Tuning an Antibody Fv Against a DUF5666 Domain-Containing Protein

The target is a DUF5666 domain-containing protein from Verrucomicrobiae, and the binder is an antibody Fv, with each chain numbered straight through from its first residue.

Target sequence: MKKLIALAAALMVANASYAGCGLKVPVSGEVKAYSAEKKELTVGTTAVTLAATVKITDAQGKEVKAADLVGKKVTVSTDKHNKKGESVAIQK

Starting heavy and light chains: VH: EVQLVESGGGLVQPGGSLRLSCAASGFSLGKNGVHWVRQAPGKGLEWVASIRDSNGFTSYADSVKGRFTISADTSKNTAYLQMNSLRAEDTAVYYCARNLVQEKNGIIYLNNFFYYWGQGTLVTVSS VL: DIQMTQSPSSLSASVGDRVTITCRASQSIDDELAWYQQKPGKAPKLLIYSGNKLASGVPSRFSGSRSGTDFTLTISSLQPEDFATYYCQQTVGFPYTFGQGTKVEIK

The two are predicted to dock like this:
Amino acid sequence: MKKLIALAAALMVANASYAGCGLKVPVSGEVKAYSAEKKELTVGTTAVTLAATVKITDAQGKEVKAADLVGKKVTVSTDKHNKKGESVAIQK
Amino acid sequence: EVQLVESGGGLVQPGGSLRLSCAASGFSLGKNGVHWVRQAPGKGLEWVASIRDSNGFTSYADSVKGRFTISADTSKNTAYLQMNSLRAEDTAVYYCARNLVQEKNGIIYLNNFFYYWGQGTLVTVSS
Amino acid sequence: DIQMTQSPSSLSASVGDRVTITCRASQSIDDELAWYQQKPGKAPKLLIYSGNKLASGVPSRFSGSRSGTDFTLTISSLQPEDFATYYCQQTVGFPYTFGQGTKVEIK
């Protein structure tokens, strides 16, 4: 249930993420790069645009910043239709 | 100048334990990762373990997971590889190595090639 | 996991020969490949990164290229100091994996 994080990201949810189909496509790998300007995470060789409401957690479930992901192995849960990353978790 | 110096290798019985050290100078371990790569006699290179930052993000090869623990002591600028339940197939020269992190056009890129290597320390696991 | 298959396992060549070593990735890795040279009793030394970029201080007779998932290290004119074992490594991410190595013998 994604009833949280209605911060500034609420605009993005209202405009784009509602097109999500509920189907998740995982993208796993080591984070090679992060662009704050584009909100884009490069996981292995795959570029994933992060949803405005993305939840980013460490291996203990604590929230961390996207920039802290570089060099760490993650799993990104993406929406099959809009292809945006809705959650990112650092793998144990 | 960046330097990595391994120590702690030696002869150990199967089932035994050994701790390797990788003393770093010329960079801070707290902001840079260290990797252990091993090479069995006459064989190729095998990545073993990595630690990325002082908060302990670590990754291990399946062959050592559960038996080896990588750690770092930032006050000594030294990484460690604790090796438990050693087996004959763990016999190898153990290198520590460092990759680079670069920034281009405001984007931080991880360069996963190993530019800096230590001299290696030999671990022999034999009855 | 990404497997790196390197060939040949060994080769013999004369000084001045053009030597080619190949490495195939089990999946697309874009240009995320490095080549290393290792001489007996020494640590590996980086030669090529990002598939085709020469590391600092490496002679220009070394070059790298890619075709799909096939990567090639070329030594355009083999020198006596190039006797060594060469390894490829995928640099995409954990777990890092290496090719099995190619021993180059000078005759």

Every structure described here is modelled, and every gain or loss in binding is a computed prediction, not a laboratory measurement.

The first variant combines heavy I107F + light V92I + light Y96L. In the parent sequence, heavy I107 lies against the target's S35. Light V92 rests on G44 and T45 while its backbone hydrogen-bonds to K32, and the side chain of light Y96 hydrogen-bonds to E30. Together the three substitutions are predicted to be very harmful, and the parent sequence stays in place. The model no longer settles on a reliable placement, so there are no new contacts to read. One likely factor is light Y96L, since leucine's side chain cannot replace tyrosine's hydrogen bond to E30.

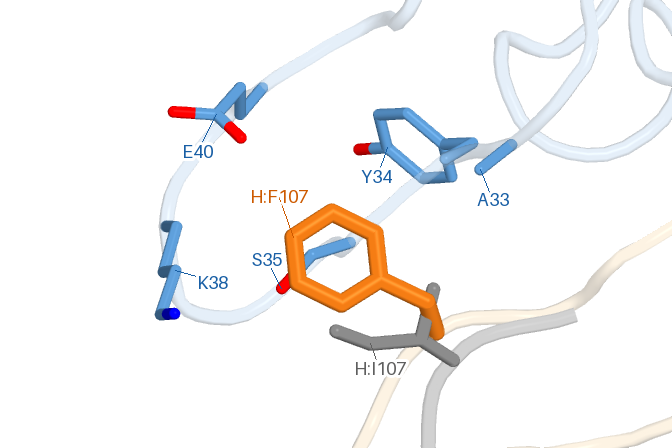
Heavy I107F near target residues A33, Y34, S35, K38 and E40, with the old side chain in gray, the new one in orange and the target in blue. Dashes in these pictures mark polar contacts in a single prediction; the text goes by what most predictions agree on, which may be fewer bonds.

Next comes heavy Y109G + light T91I + light G93R. Heavy Y109 sits against the target's A33, light T91 makes a backbone hydrogen bond to K32, and light G93 only grazes E30. This variant is predicted to impair binding severely, and it is not carried forward. Again the model offers no dependable pose. Glycine has no side chain to cover A33, which may be part of the cost, though the two light-chain substitutions could matter as much.

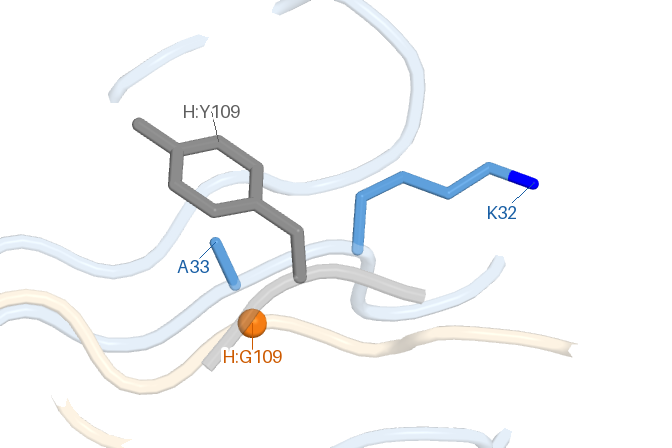
Heavy Y109G beside target residues K32 and A33.

The third variant is heavy R52D + heavy L110I + light G93N + light P95H. Heavy R52 forms a salt bridge with the target's E30, and its side chain also hydrogen-bonds to the backbone of G71. Heavy L110 lies over E30 and K32 and pairs backbone to backbone with K32. Light G93 and P95 have only marginal contact, with E30 and K73 respectively. The combination is predicted to be very harmful, so the parent sequence is unchanged. No trustworthy complex emerges. The clearest suspect is heavy R52D, which swaps a positive charge for a negative one near the acidic E30, where repulsion would be expected.

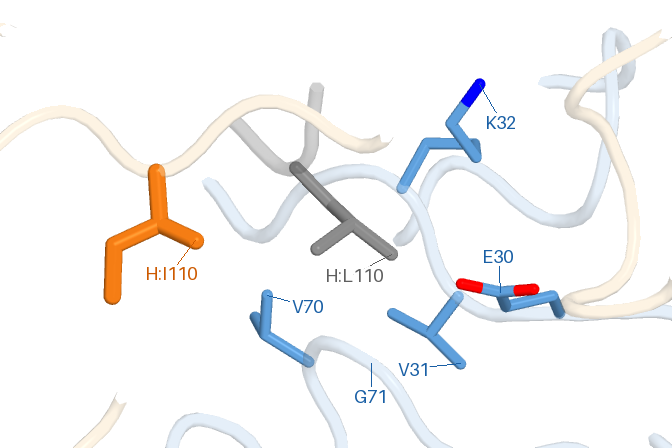
Heavy L110I, with the variant laid onto the earlier design's pose, near target residues E30, V31, K32, V70 and G71.

Now four substitutions arrive together: heavy I107L + heavy N112T + light E32F + light V92L. Before the change, heavy I107 touches S35, heavy N112 hydrogen-bonds to E30, light E32 forms a salt bridge with K32, and light V92 covers G44 and T45 with a backbone hydrogen bond to K32. The set is predicted to improve binding, and it becomes the new parent sequence. Leucine keeps the old contacts at both heavy 107 and light 92. Heavy T112 now hydrogen-bonds to K32, and light F32 lies against K32 in place of the salt bridge. Nearby, heavy I108 gains contact with A67, while heavy Y109 loses A33. An aromatic ring can rest on the long chain of a lysine, which may be why losing that salt bridge is tolerated, but no single substitution can be given the credit.

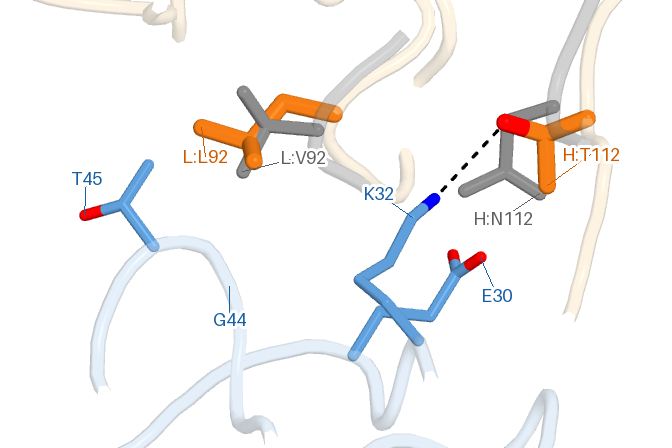
Light V92L and heavy N112T near target residues E30, K32, G44 and T45.

The following variant pairs heavy F57H with light G93I. Heavy F57 spreads over the target's K72, K73 and I90, while light G93 sits at the edge of E30 and K32. Binding is predicted to improve again, and both substitutions are kept. Heavy H57 still covers K72 and I90, whereas light I93 finds no lasting contact of its own. Around them, heavy S59 picks up a hydrogen bond to K73, heavy V101 reaches V70, and heavy Y109 returns to A33; heavy T112 loses its hydrogen bond to K32. Histidine is more polar than phenylalanine and may sit more comfortably among lysines, although the contacts do not separate its effect from that of light I93.

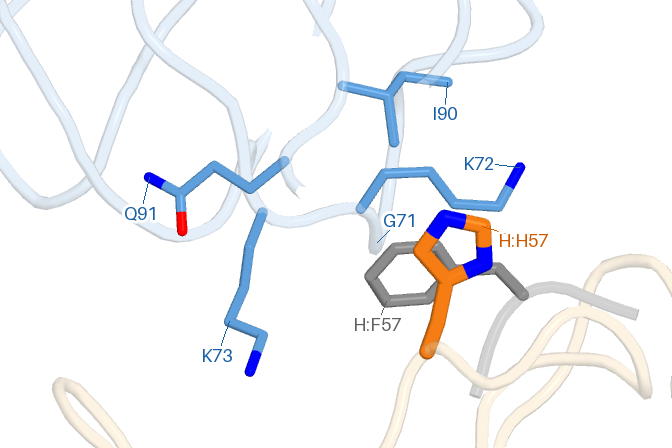
Heavy F57H near target residues G71, K72, K73, I90 and Q91.

Against this updated parent sequence, the next variant is heavy R52K + heavy S59G + heavy V101L + light F94W. Heavy R52 holds its salt bridge with E30 and its hydrogen bond to the backbone of G71, heavy S59 hydrogen-bonds to K73, heavy V101 touches V70, and light F94 merely brushes E30. The result is predicted to be very harmful, and the parent sequence stands. Heavy K52 still lies on G71 and K72 but loses both the salt bridge and the hydrogen bond, and heavy G59 has nothing to offer K73. Light W94 actually gains contact with E30 and K73, including backbone hydrogen bonds. Those gains apparently do not repay the lost polar contacts on the heavy chain, where heavy L110 also comes away from E30, K32 and G71.

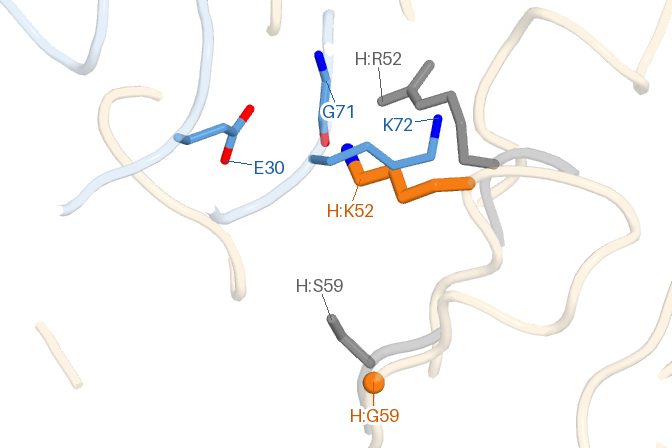
Heavy R52K and S59G, with the old binder laid onto the new pose, near target residues E30, G71 and K72.

Heavy V101P + heavy I108T + heavy Y109T + light D30E is the next set. Heavy V101 meets V70, heavy I108 nestles against A67 and V70 and pairs backbone to backbone with Y34, heavy Y109 covers A33, and light D30 lies on T45. The variant is predicted to impair binding by a wide margin and is dropped. The model cannot place it with confidence. Threonine is smaller than tyrosine and more polar than isoleucine, so the tip of the heavy chain's third loop probably covers A33, A67 and V70 less well.

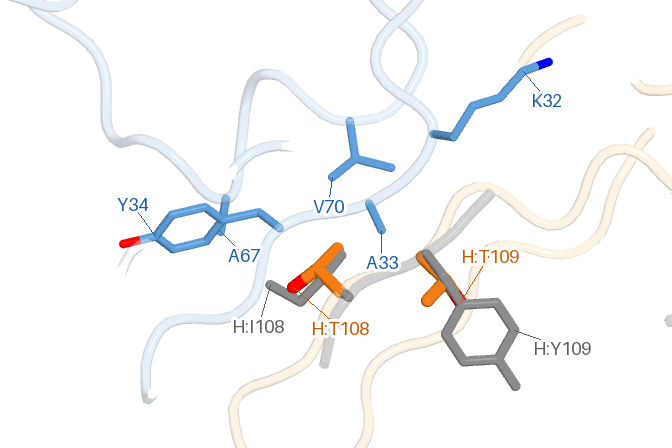
Heavy I108T and Y109T near target residues K32, A33, Y34, A67 and V70.

Heavy H57R + heavy G106T + heavy L110F changes three heavy-chain positions. Heavy H57 rests on K72 and I90, heavy G106 passes close to Y34, S35 and A36, and heavy L110 covers E30, K32 and G71 while its backbone pairs with K32. The prediction is a large loss, leaving the parent sequence as it was. With no believable pose, the contacts cannot say which change does the damage. Heavy H57R is a reasonable suspect, because it places a positive charge beside the positively charged K72.

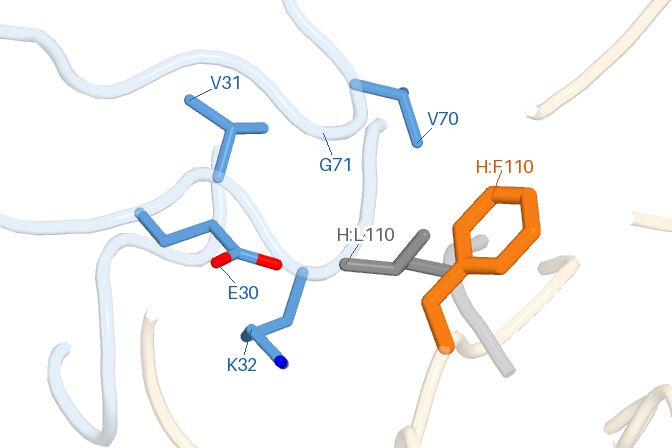
Heavy L110F near target residues E30, V31, K32, V70 and G71.

The next trio is heavy R52Y + heavy L107F + heavy L110R. In the parent sequence, heavy R52 bridges to E30 and bonds to G71, heavy L107 touches S35, and heavy L110 covers E30, K32 and G71. This variant is predicted to be very harmful and goes no further. The binder shifts on the target. Heavy Y52 keeps only G71, heavy F107 spreads over A33, S35 and K38, and heavy R110 keeps its backbone bonding to K32 but now lies on V70. The salt bridge from heavy D53 to K72 also disappears. An arginine at heavy 110 brings positive charge close to K32, which may help push the binder out of place.

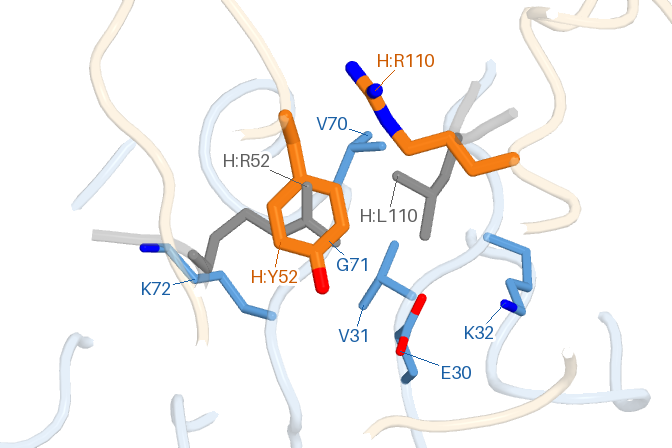
Heavy L110R and R52Y near target residues E30, V31, K32, V70, G71 and K72.

A smaller variant follows: heavy L110A + light Y96F. Heavy L110 covers E30, K32 and G71, and light Y96 hydrogen-bonds to E30. Binding is predicted to be strongly impaired, so neither substitution is adopted. The complex is not modelled reliably. Both changes remove something plain, greasy bulk in one case and a hydroxyl group in the other, and the pair together may leave the area around E30 underserved.

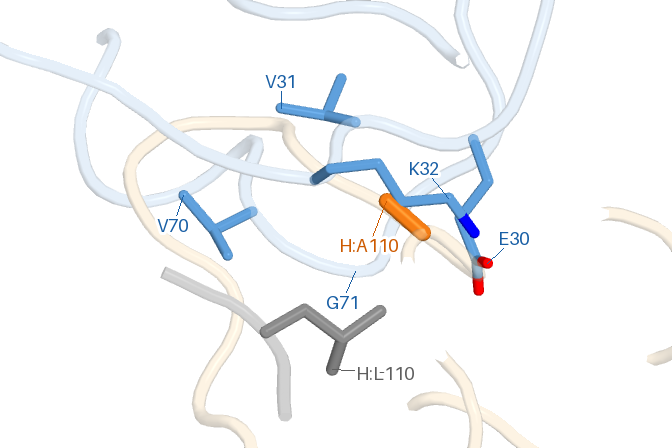
Heavy L110A, with the variant laid onto the earlier design's pose, near target residues E30, V31, K32, V70 and G71.

Heavy I108T + light D30Y + light Y96H revisits familiar positions. Heavy I108 fills the space beside A67 and V70, light D30 lies on T45, and light Y96 hydrogen-bonds to E30. The combination is predicted to be very harmful, and the parent sequence holds. No clear pose is available to show what replaces the old contacts. Threonine offers less greasy surface than isoleucine to A67 and V70, a likely handicap, but the light-chain changes may contribute too.

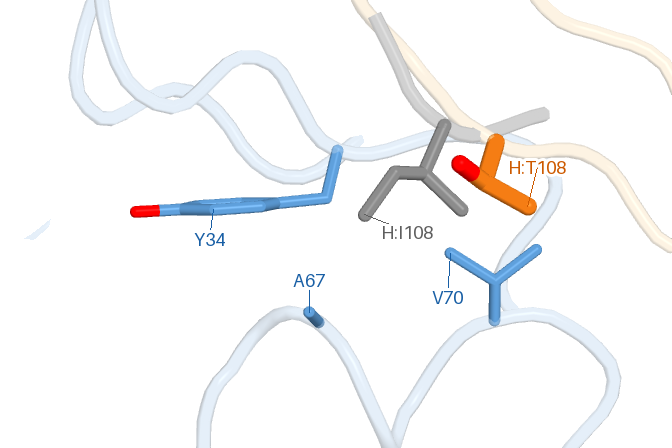
Heavy I108T, with the variant laid onto the earlier design's pose, near target residues Y34, A67 and V70.

The next variant is heavy R52G + heavy I108F + light F94Q. Heavy R52 supplies the salt bridge to E30 and the bond to G71, heavy I108 sits on A67 and V70 with backbone pairing to Y34, and light F94 skims E30. It is predicted to be harmful, though less drastically than many of the others, and is set aside. Heavy G52 contacts nothing consistently, and heavy F108 leaves its old site for a faint contact with K32 and A33. Light Q94 does gain backbone hydrogen bonds to E30 and K73. Phenylalanine's larger ring may not fit where isoleucine did, while glycine gives up arginine's charge entirely.

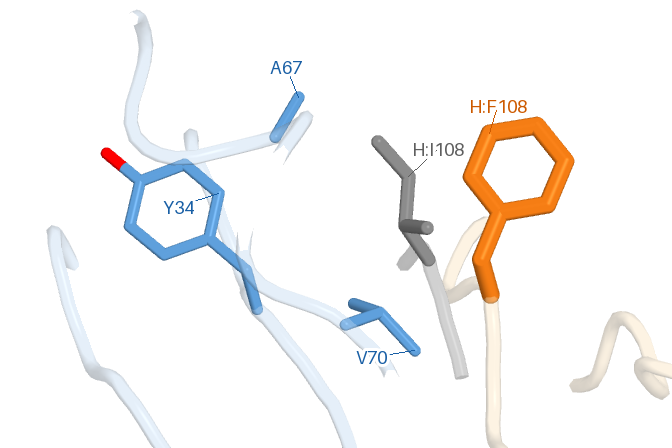
Heavy I108F near target residues Y34, A67 and V70.

Heavy S59Q + heavy G106Y + heavy T112W comes next. Heavy S59 hydrogen-bonds to K73, heavy G106 runs close to Y34, S35 and A36, and heavy T112 touches K32. The variant is predicted to impair binding badly, and the parent sequence continues. The modelled complex is too uncertain to interpret. All three new side chains are larger, and crowding is a plausible cause, particularly where glycine lies so near the target.

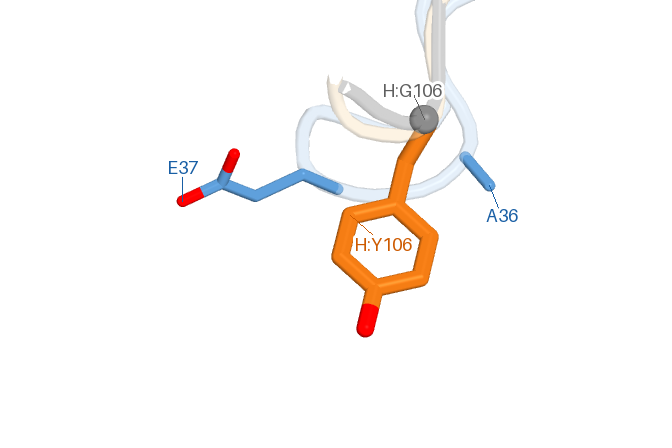
Heavy G106Y near target residues A36 and E37.

Heavy S59T + heavy I108F brings phenylalanine back to heavy 108 in simpler company. Heavy S59 hydrogen-bonds to K73, and heavy I108 contacts A67 and V70 and pairs with the backbone of Y34. The prediction is harmful, a plain loss and not a collapse, so the substitutions are not kept. This time heavy F108 retains the Y34 pairing and A67 but loses V70, and heavy T59 no longer reaches the target reliably. The bulkier ring again seems a poorer match for this spot, though heavy S59T may share the blame.

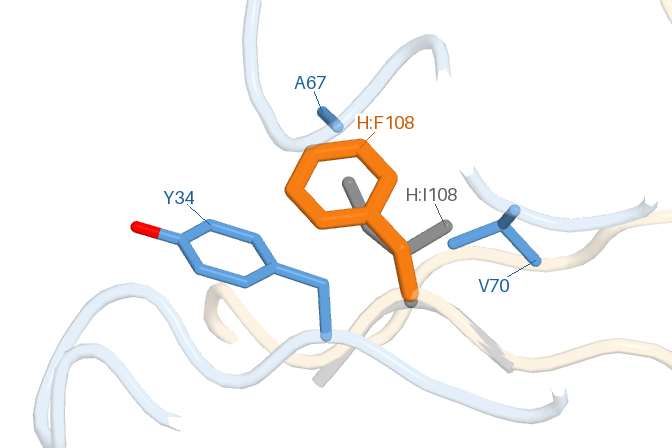
Heavy I108F near target residues Y34, A67 and V70.

The next variant is heavy G33F + heavy Y109M + light F94T. Heavy G33 has no lasting contact, heavy Y109 covers A33, and light F94 only skirts E30. This set is predicted to be helpful and becomes the parent sequence. Heavy F33 now lies on V70 and G71, and heavy M109 keeps the contact with A33. Light T94 makes backbone hydrogen bonds to E30 and K73, plus a side-chain hydrogen bond to K73. Heavy N55, itself unchanged, bonds through its side chain to the backbones of D68 and V70. Heavy R52 loses both its salt bridge and its bond to G71, yet the prediction still improves. The new greasy and polar contacts probably outweigh that loss, with no way to rank the three substitutions.

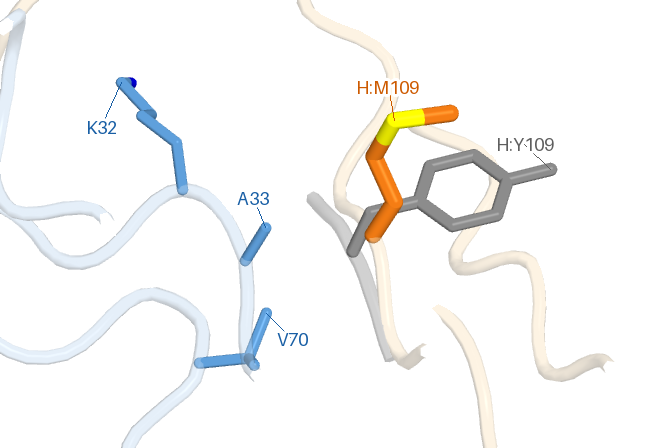
Heavy Y109M near target residues K32, A33 and V70.

Four substitutions are then tried on this parent sequence: heavy G106A + heavy L110A + light T91V + light I93T. Heavy G106 and L110 pair backbone to backbone with A36 and K32, light T91 makes a backbone hydrogen bond to K32, and light I93 now covers G29, E30 and K73. The outcome is predicted to be very harmful, and the parent sequence remains. All three backbone links survive, and heavy A106 even adds contact with A36 and E37. Light T93, however, hardly meets E30 and K73, and heavy F33 and N55 lose contacts with V70. Threonine's smaller greasy surface may explain part of the loss at light 93, but the contacts do not fully account for its size.

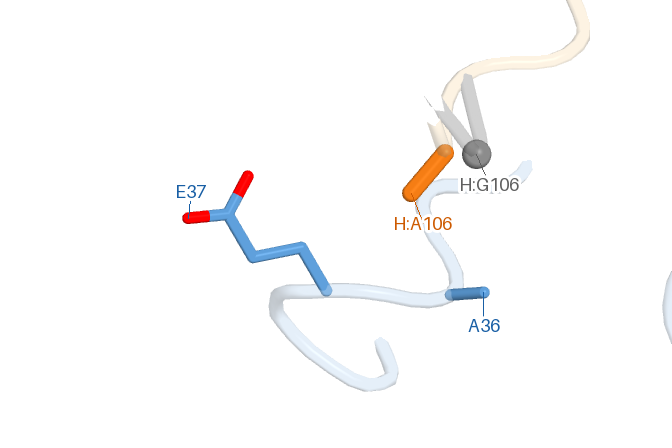
Heavy G106A near target residues A36 and E37.

Finally, heavy L110A + light Y96F returns in the new setting. Heavy L110 now shows only its backbone pairing with K32, while light Y96 both hydrogen-bonds to E30 and lies against it. The pair is predicted to be harmful, this time by a plain margin, and is not adopted. Heavy A110 keeps the backbone pairing. Light F96 still lies on E30 but without the hydrogen bond, and light I93 loses G29. The missing hydroxyl is the most visible loss, while the part played by alanine stays unclear.

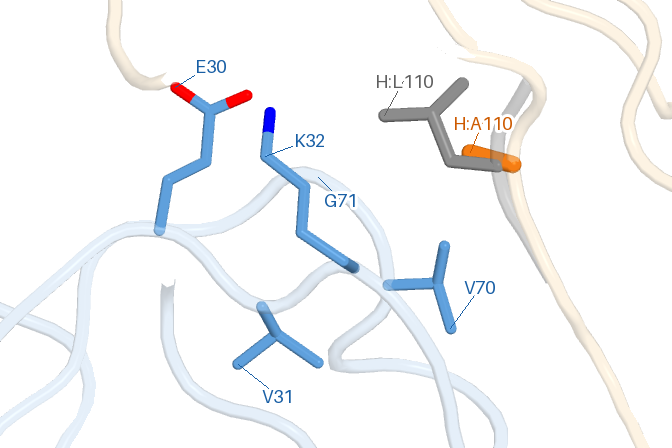
Heavy L110A near target residues E30, V31, K32, V70 and G71.

The best design overall is therefore the parent sequence created by heavy G33F + heavy Y109M + light F94T, on top of the two earlier improvements. It is predicted to bind far better than the starting design, and its modelled interface is confident.

Final heavy and light chains: VH: EVQLVESGGGLVQPGGSLRLSCAASGFSLGKNFVHWVRQAPGKGLEWVASIRDSNGHTSYADSVKGRFTISADTSKNTAYLQMNSLRAEDTAVYYCARNLVQEKNGLIMLNTFFYYWGQGTLVTVSS VL: DIQMTQSPSSLSASVGDRVTITCRASQSIDDFLAWYQQKPGKAPKLLIYSGNKLASGVPSRFSGSRSGTDFTLTISSLQPEDFATYYCQQTLITPYTFGQGTKVEIK

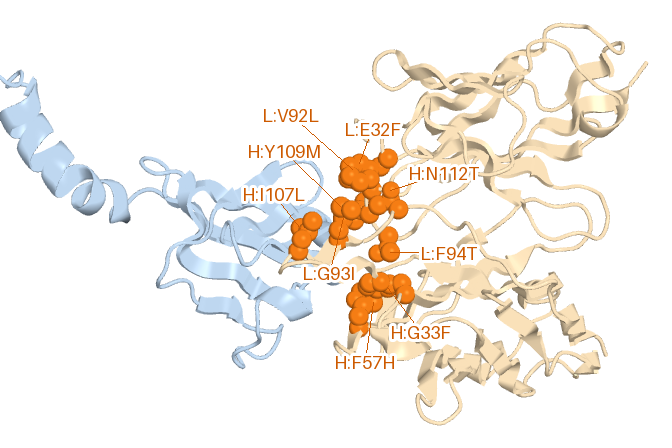
The whole final complex, with the target in pale blue, the binder in pale orange and the side chains that differ from the start shown as orange spheres.

What the predictions favor is a heavy-chain third loop that lies along the target's 33–36 stretch, pairing its backbone with Y34 and A36 and presenting snug, greasy side chains. Leucine suits heavy 107 beside S35, and phenylalanine there appears only in losing sets. Isoleucine is favored at heavy 108 against A67 and V70; threonine and phenylalanine both accompany losses. Heavy 109 needs reach over A33, which tyrosine and methionine supply, while glycine and threonine fare badly in company. Heavy 106 is best left as glycine, and heavy 110 as leucine, since every replacement tried at either position belongs to a losing variant.

Around the lysines, the predictions favor histidine at heavy 57 and advise against adding positive charge there. Phenylalanine at heavy 33 and asparagine at heavy 55 serve the V70 and D68 region. Arginine at heavy 52 is a subtler case: replacing it always coincides with a loss, yet the best design no longer uses its salt bridge to E30.

On the light chain, tyrosine at 96 looks valuable for its hydrogen bond to E30, as leucine, phenylalanine and histidine all appear in losing sets. Phenylalanine at 32 suits K32, leucine at 92 suits G44, isoleucine at 93 covers G29, E30 and K73, and threonine at 94 bonds to K73. Because nearly all these substitutions were tested in groups, each preference is a sound starting point for a design, not a proven rule.